Scientist: The target is the PTS EIIB type-3 domain-containing protein from the Terrabacteria group.
Target sequence: MSTSLLVEKMQRAANEKGIDVHIWAVNANEISEQVKKADVVLLGPQARYARDQIMKFVGDTPCELISMRDYGMMDGESVLEHALSLIQ
Starting antibody, heavy-chain then light-chain, each numbered sequentially from its first residue: VH: QVKLVESGGGVVQPGRSLRLSCEASGFTVYDYGMHWVRQAPGKGLEWVAVILQGVDQTYYADSVKGRFTISRDNSKNTVFMQMDSLRAEDTAVYYCHRPVGGGSLSKDYWGQGTLVTVSS VL: DIQMTQSPSTLSASVGDRVTITCRASQSIFRLLAWYQQKAGKAPKLLIYKASRLSSGVPSRFSGSGSETDFTLTISSLQPDDVATYYCQQTLKAPRTFGQGTKVEIK

Predicted complex (target, then binder):
């Protein structure tokens, strides 16, 4: 539920800046299929213990944990900018 | 099979209006940012307008703001550009463009272009 | 708006030469830059996206590099089929401005 709010705030920040991106949240059972469509994967802080398992599916796609501060504040703009900086 | 087909170009006098259409097949236009790009004869590419994916937010080049309006009709899977108060400098081939997306969407698509001539 | 400055405007080289075209953004665009090829009378064709990713079907003699503000398109060995005009475009945000173009010719 808080992941959906962060996605909304990231998308709002993108729209306000004229940035054309597609941002979506996925359930754990969707990760292996959905990562094929992604340029960047961001993990909520609760996924930190599963990070190593998720990294096996991600391959070369950039993948990072969202900082506890940005997640707790629902700072969509900061999360978006960091995600953009990771694009290879 | 993704396809973009522009129509609506022609010869008009300055101050008149035209409406361009871009009919899409093989994908849903609502799910993508859809763009117009133009090229005056013998000149470079100029980005003109976008309607963002999943919303009705639009952006325009300064050269066309207040005169051009991009829109879409999802039931017809078509993007439009209403061009009002046309000027000689609007003479160009107008391309409908769906840029490359993320992940497995590694290909962009262009229409064939439609020529707009604003005779002075 | 983000200005895209492309250099050179015209380039003449021999078949087999290494050709380099540069593009500079007025502010950081991360790696969100595309290169297009356009032949006379045709729609543009995507060569490179996200600075360095080769579009499907594009010959491997084309490559892209750079990040932030400075970007390069390289043709490792110029071929007759590469006679075209090349454009960079920042793809970060609207307006998605193009460089002014580089016309590549064979001597």
Every structure and every binding outcome we discuss is computed, read from predicted complexes and how well their interfaces rate, and none is measured. Trial 1 pairs two mutations, heavy-chain serine 104 to glycine and light-chain leucine 92 to isoleucine, both in third CDR loops. How does the pair fare?

Colleague: It is a poorer predicted binder than the start, which remains the running best. Neither version is placed on the target with any confidence, so no contact explains the drop. The first mutation removes a small polar side chain; the second only reshapes a greasy one. Made together, they can't be judged separately.

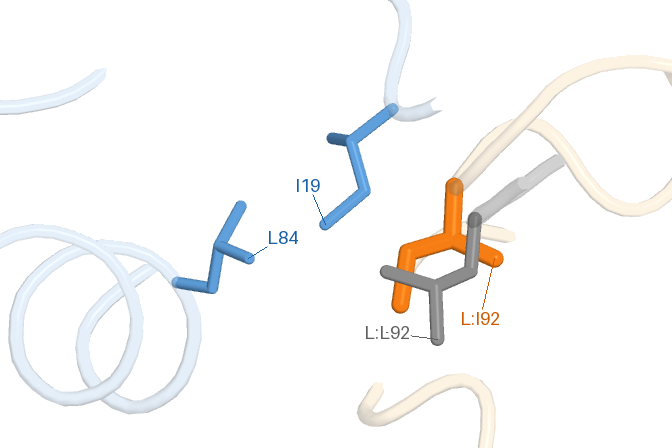
Light-chain leucine 92 to isoleucine, with the old side chain in gray, the new one in orange and target residues Ile19 and Leu84 in blue. Here and below, any dashes link polar atoms that lie close in one sampled model; the text follows the consensus of the predictions, so the two can differ.

Scientist: Trial 2 stays in the light-chain's third CDR loop: leucine 92 to glycine, with arginine 96 to glutamate. What happens?

Colleague: Together they are predicted to diminish binding, and the start is kept. One mutation strips away a greasy side chain and the other swaps a positive charge for a negative one. The model still finds no dependable docking, so neither can be singled out.

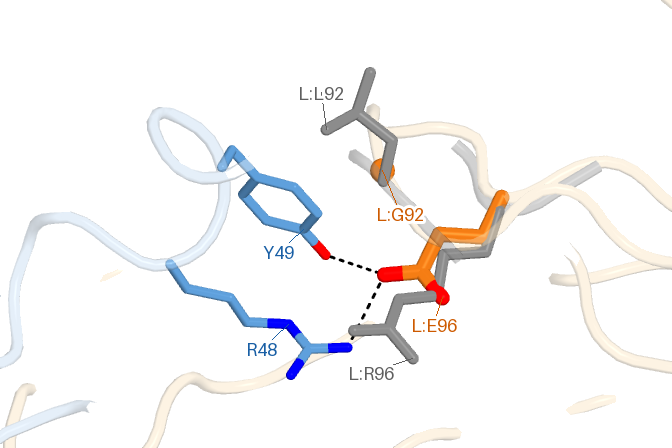
Light-chain leucine 92 to glycine and arginine 96 to glutamate, the old binder laid onto the new pose, with target residues Arg48 and Tyr49.

Scientist: Trial 3 combines heavy-chain tyrosine 59 to asparagine, in the second CDR loop, with light-chain leucine 32 to tyrosine, in the first. Better or worse?

Colleague: Worse: the double mutant is a poorer predicted binder, and the running best doesn't change. The heavy-chain loses an aromatic ring while the light-chain gains one. Without a reliable pose, the cause stays open.

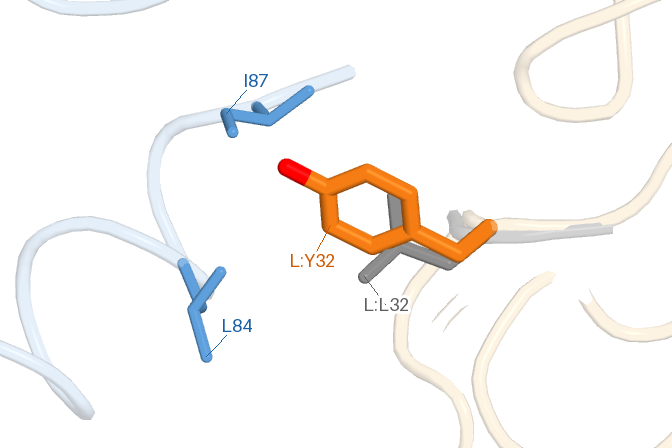
Light-chain leucine 32 to tyrosine, with target residues Leu84 and Ile87.

Scientist: Trial 4 is a single mutation in the heavy-chain's second CDR loop, leucine 52 to alanine. Does trimming that side chain matter?

Colleague: Predicted binding stays about level, so the mutation isn't carried forward. Alanine is still nonpolar but much smaller. The placement on the target remains uncertain, so this says little about what leucine 52 does there.

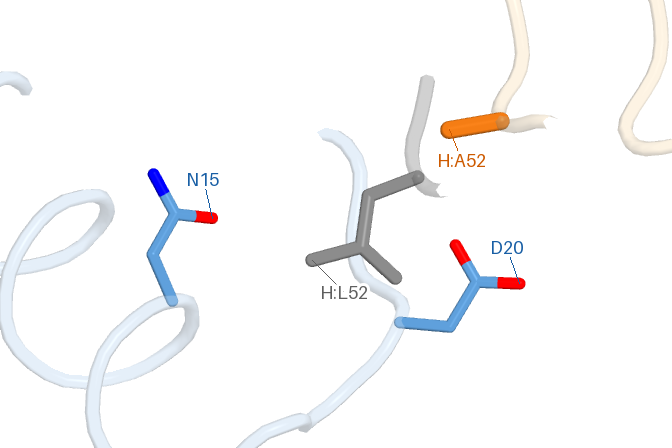
Heavy-chain leucine 52 to alanine, with target residues Asn15 and Asp20.

Scientist: In trial 5, heavy-chain glycine 102 to glutamate puts a negative charge in the third CDR loop. What is the result?

Colleague: It is predicted to diminish binding, and the start is still the running best. Glutamate brings both bulk and charge where there was no side chain. Either might hurt, but no trustworthy contacts exist to decide.

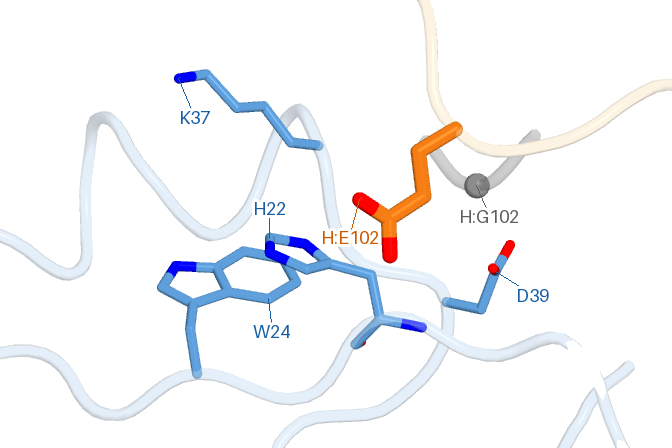
Heavy-chain glycine 102 to glutamate, with target residues His22, Trp24, Lys37 and Asp39.

Scientist: Trial 6 moves to the light-chain's second CDR loop, lysine 50 to arginine. Both are positively charged, so does it change anything?

Colleague: Yes, it is a better predicted binder and becomes the running best. Arginine 50 is modelled in a salt bridge with the target's Asp39, and it also lies against Ile87 and Gln88. Opposite charges suit each other here, though lysine is positive too. Since its own contacts were never reliably placed, the advantage of arginine over lysine isn't explained.

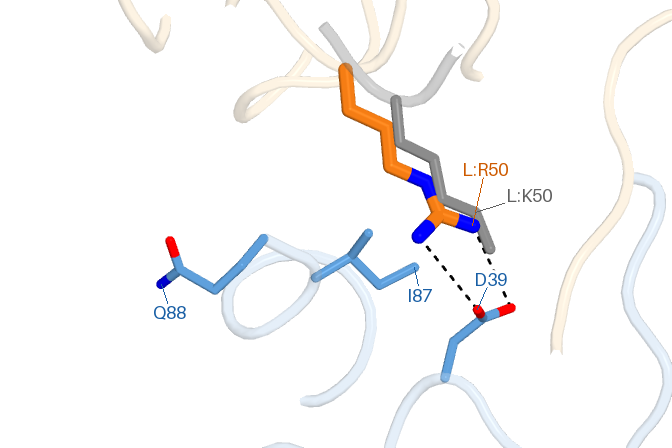
Light-chain lysine 50 to arginine, with target residues Asp39, Ile87 and Gln88.

Scientist: On that new background, trial 7 returns to light-chain position 96 with arginine 96 to tyrosine. How does it do?

Colleague: It is a far better predicted binder, and it takes over as the running best. The old arginine made only slight contact with the target's Asp20. The tyrosine side chain hydrogen-bonds to the backbone of Gly18 and Asp20. Elsewhere, the backbone of heavy-chain Gly33 and both backbone and side chain of heavy-chain Gln53 gain hydrogen bonds to Asp20, while light-chain Phe30 loses its packing on Glu81. My inference is that an aromatic side chain with a polar hydroxyl suits this spot.

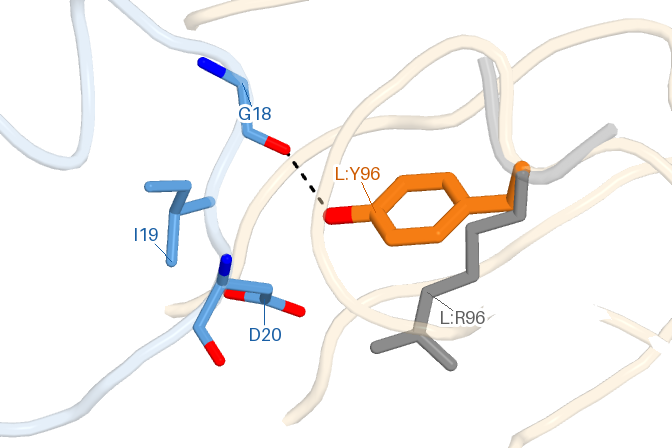
Light-chain arginine 96 to tyrosine, with target residues Gly18, Ile19 and Asp20.

Scientist: Trial 8 reverses the charge at light-chain position 50, arginine 50 to glutamate. What does that do?

Colleague: It is predicted to diminish binding greatly, so arginine stays. The salt bridge to the target's Asp39 gives way to two negative charges near each other, and only the packing on Ile87 survives. Heavy-chain Gln53 also loses its contacts with Asp20. Repulsion between like charges is the likely reason.

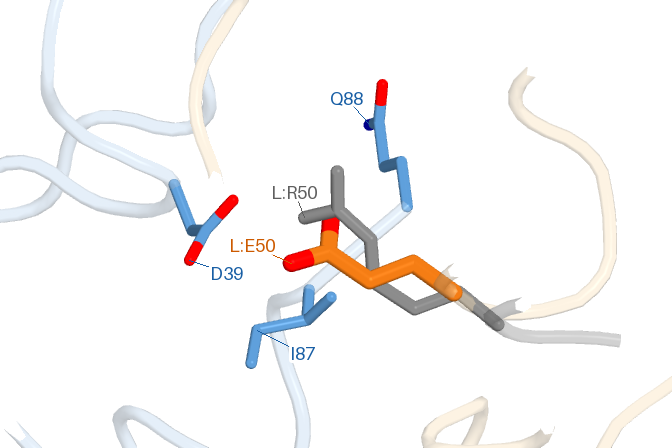
Light-chain arginine 50 to glutamate, with target residues Asp39, Ile87 and Gln88.

Scientist: Trial 9 makes two light-chain mutations: arginine 53 to leucine in the second CDR loop and alanine 94 to glutamine in the third. And the outcome?

Colleague: The pair is a far poorer predicted binder, and the running best stands. Before, the arginine 53 side chain hydrogen-bonded to the backbone of the target's Gln88, and alanine 94 shared a backbone-to-backbone hydrogen bond with Gly18. Afterwards the model no longer commits to a docking. Leucine can't form arginine's side-chain hydrogen bond, which may contribute, but the share of each mutation is unknown.

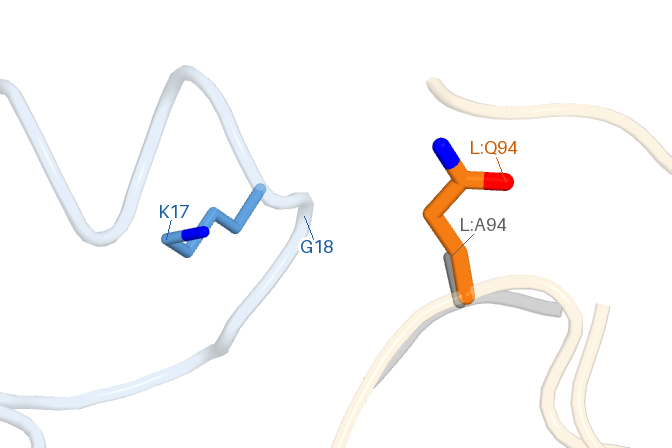
Light-chain alanine 94 to glutamine, with target residues Lys17 and Gly18.

Scientist: Trial 10 changes the heavy-chain's first CDR loop, glycine 33 to aspartate. What follows?

Colleague: Predicted binding drops sharply, and glycine is kept. The backbone of glycine 33 had been hydrogen-bonded to the target's Asp20; with aspartate, no credible placement remains. A new negative charge beside a negative target residue is a plausible cause, though the added bulk could also matter.

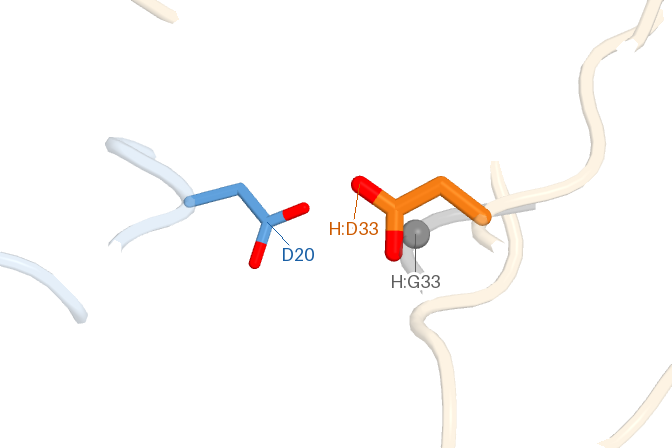
Heavy-chain glycine 33 to aspartate, with target residue Asp20.

Scientist: Trial 11 is heavy-chain serine 104 to threonine, in the third CDR loop. Does one more methyl group count?

Colleague: Hardly: predicted binding is about unchanged, and the running best keeps its serine. Serine 104 had no lasting contact with the target, and threonine only grazes Lys36. Light-chain Tyr96 loses its hydrogen bond to the backbone of Asp20, with no clear cost.

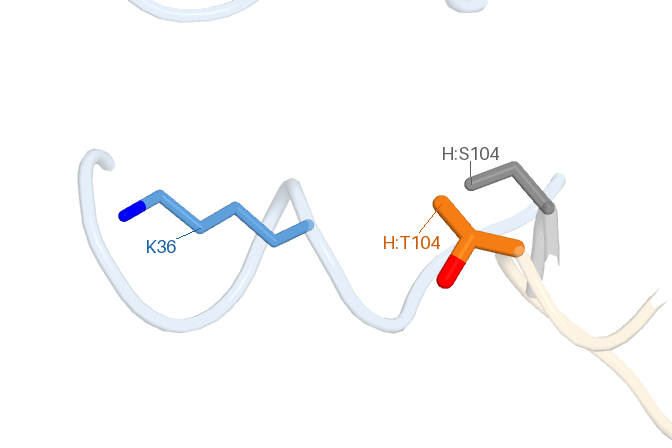
Heavy-chain serine 104 to threonine, with target residue Lys36.

Scientist: Trial 12 takes light-chain leucine 92, in the third CDR loop, to aspartate. How does that turn out?

Colleague: It is a much poorer predicted binder, so leucine remains. Leucine 92 made only light contact with the target's Gly18, Ile19 and Leu84, and the aspartate version has no dependable pose. A charged side chain probably sits badly near the greasy Ile19 and Leu84.

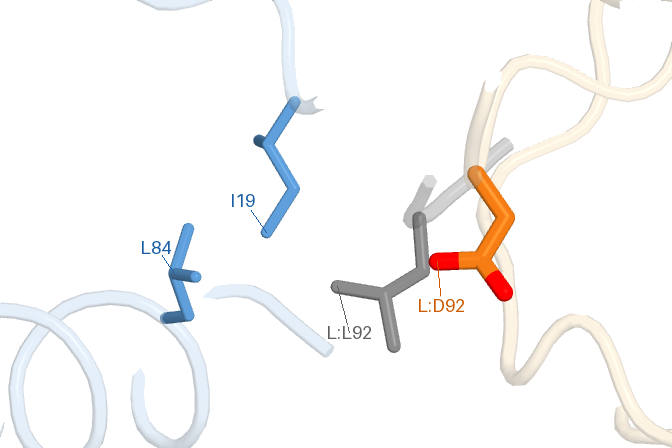
Light-chain leucine 92 to aspartate, with target residues Ile19 and Leu84.

Scientist: Trial 13 spans both second CDR loops: heavy-chain glutamine 53 to arginine and light-chain arginine 50 to glutamine. Does moving the positive charge across pay off?

Colleague: It comes out about even, so neither mutation is adopted. Heavy-chain arginine 53 forms a salt bridge with the target's Asp20 and packs on Val21 and His22, replacing glutamine's hydrogen bonds to Asp20. Light-chain glutamine 50 swaps the salt bridge with Asp39 for a hydrogen bond and still packs on Ile87. Heavy-chain Ser104 gains a hydrogen bond to the backbone of Lys36, while Gly33 loses its own to Asp20. Gains and losses may offset each other.

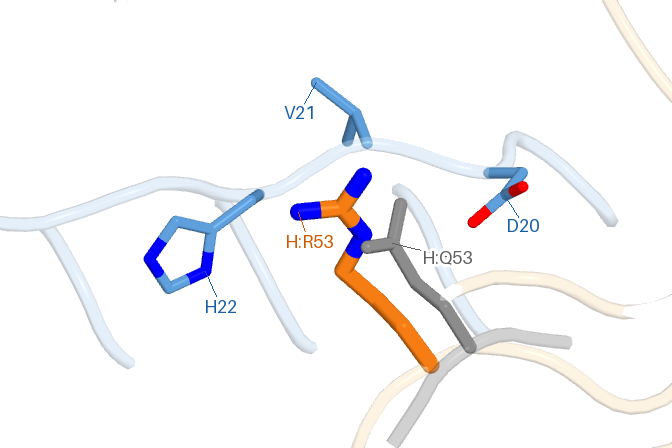
Heavy-chain glutamine 53 to arginine, with target residues Asp20, Val21 and His22.

Scientist: Trial 14 is light-chain phenylalanine 30 to lysine, in the first CDR loop. Is a positive charge useful there?

Colleague: Not by this prediction: it is a poorer predicted binder, and phenylalanine stays. Lysine gains a salt bridge with the target's Glu81 and still packs on Leu84 and Ser85. Losing the aromatic ring may cost more than the new charge pair returns.

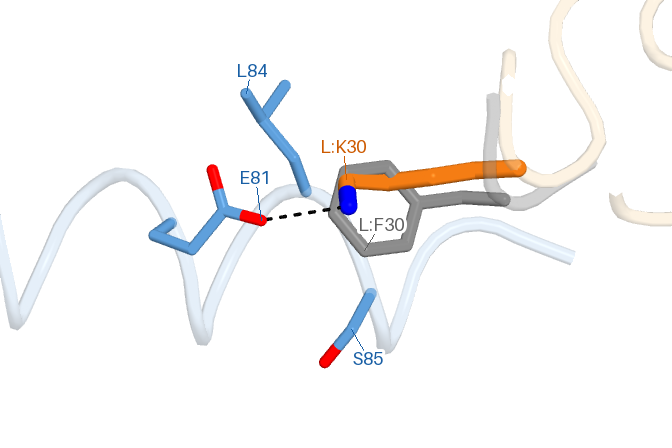
Light-chain phenylalanine 30 to lysine, with target residues Glu81, Leu84 and Ser85.

Scientist: Trial 15 is light-chain arginine 50 to asparagine, which is neutral and shorter. Does it weaken the design?

Colleague: Not noticeably; predicted binding is about the same, and arginine is retained. Asparagine loses the salt bridge with the target's Asp39 and the contact with Gln88 but keeps packing on Ile87. Heavy-chain Gln53 also loses its side-chain hydrogen bond to Asp20. So a neutral side chain seems tolerable at position 50.

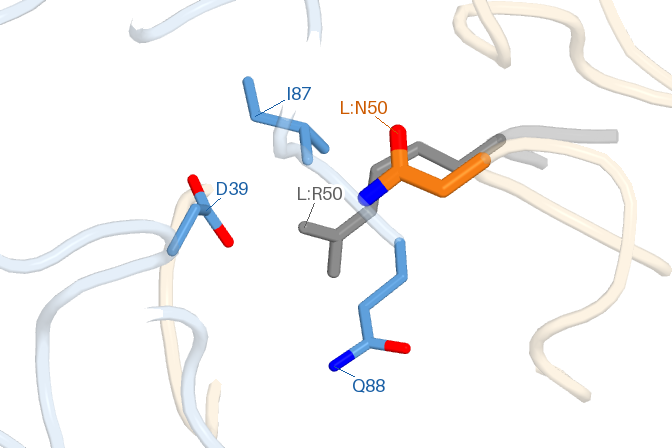
Light-chain arginine 50 to asparagine, with target residues Asp39, Ile87 and Gln88.

Scientist: Trial 16 joins heavy-chain leucine 105 to glutamate, in the third CDR loop, with light-chain phenylalanine 30 to tyrosine, in the first. What is the verdict?

Colleague: The pair is predicted to boost binding and becomes the running best. Tyrosine 30 keeps the aromatic ring and its packing on the target's Leu84 and Ser85. Position 105 has no steady target contact before or after. The listed contacts don't explain the gain, and it can't be assigned to either mutation.

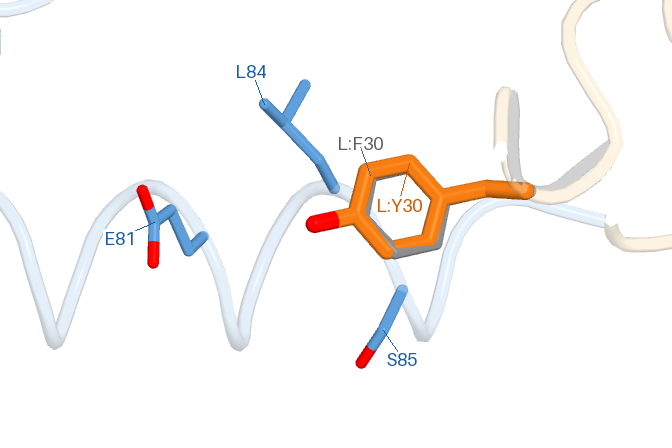
Light-chain phenylalanine 30 to tyrosine, with target residues Glu81, Leu84 and Ser85.

Scientist: Trial 17 tests light-chain tyrosine 96 to leucine, in the third CDR loop. Can a greasy side chain stand in?

Colleague: No, it is a far poorer predicted binder, and tyrosine stays. Leucine loses the side-chain hydrogen bond to the backbone of the target's Gly18 and finds no lasting contact. Heavy-chain Gly33 and Tyr59 lose hydrogen bonds too, despite new packing by light-chain Arg53 and Leu92. Leucine has no polar group to replace tyrosine's hydroxyl, a likely part of the loss.

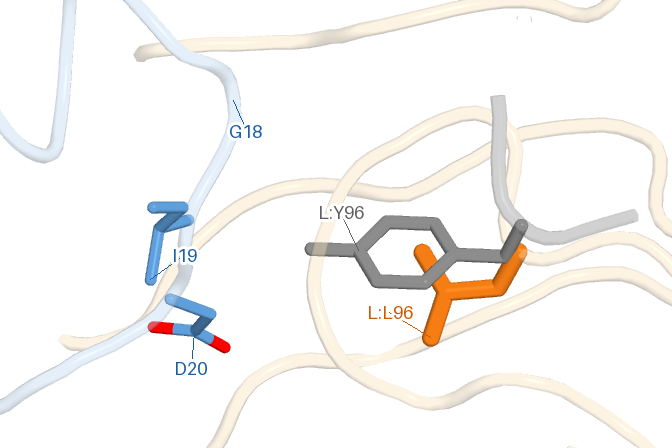
Light-chain tyrosine 96 to leucine, with target residues Gly18, Ile19 and Asp20.

Scientist: Which design finishes on top?

Colleague: The one from trial 16, a far better predicted binder than the start, with a confidently modelled interface. Whether it really binds is unknown.
Final antibody, heavy-chain then light-chain: VH: QVKLVESGGGVVQPGRSLRLSCEASGFTVYDYGMHWVRQAPGKGLEWVAVILQGVDQTYYADSVKGRFTISRDNSKNTVFMQMDSLRAEDTAVYYCHRPVGGGSESKDYWGQGTLVTVSS VL: DIQMTQSPSTLSASVGDRVTITCRASQSIYRLLAWYQQKAGKAPKLLIYRASRLSSGVPSRFSGSGSETDFTLTISSLQPDDVATYYCQQTLKAPYTFGQGTKVEIK

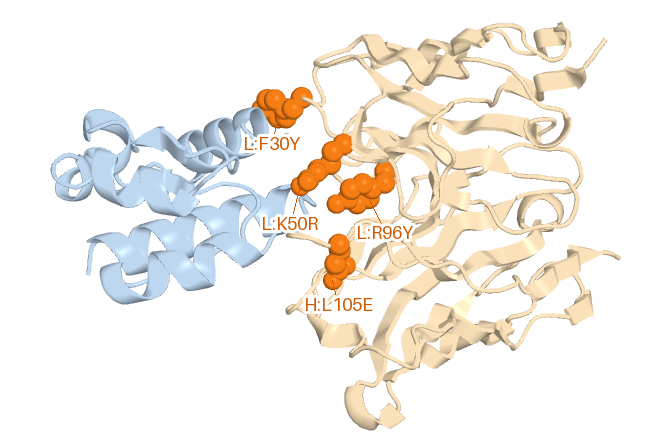
The whole final complex, with the target in pale blue, the binder in pale orange and the side chains that differ from the start as orange spheres.

Scientist: So what does this target want from a binder?

Colleague: The predictions most clearly favor tyrosine at light-chain 96, where it reaches the backbone of Gly18; arginine and leucine both do far worse. Light-chain 50 faces Asp39 and favors arginine, tolerates asparagine, and should not be glutamate. Glutamine there was level only alongside heavy-chain arginine 53.

Heavy-chain 33 favors glycine over aspartate beside Asp20, and nearby position 53 suits a side chain that can hydrogen-bond or pair with that acid. Light-chain 92 favors leucine over aspartate near Ile19 and Leu84. At light-chain 30, an aromatic side chain looks preferable to lysine, though tyrosine's benefit is tied to the heavy-chain 105 mutation.

Keep light-chain Arg53 and Ala94 as a pair, since they were only changed together. Heavy-chain Tyr59 is worth keeping for its side-chain hydrogen bonds to the backbone of Asn15, Glu16 and Gly18, although its one replacement came with another mutation. Above all, avoid placing negative charge against Asp20 or Asp39.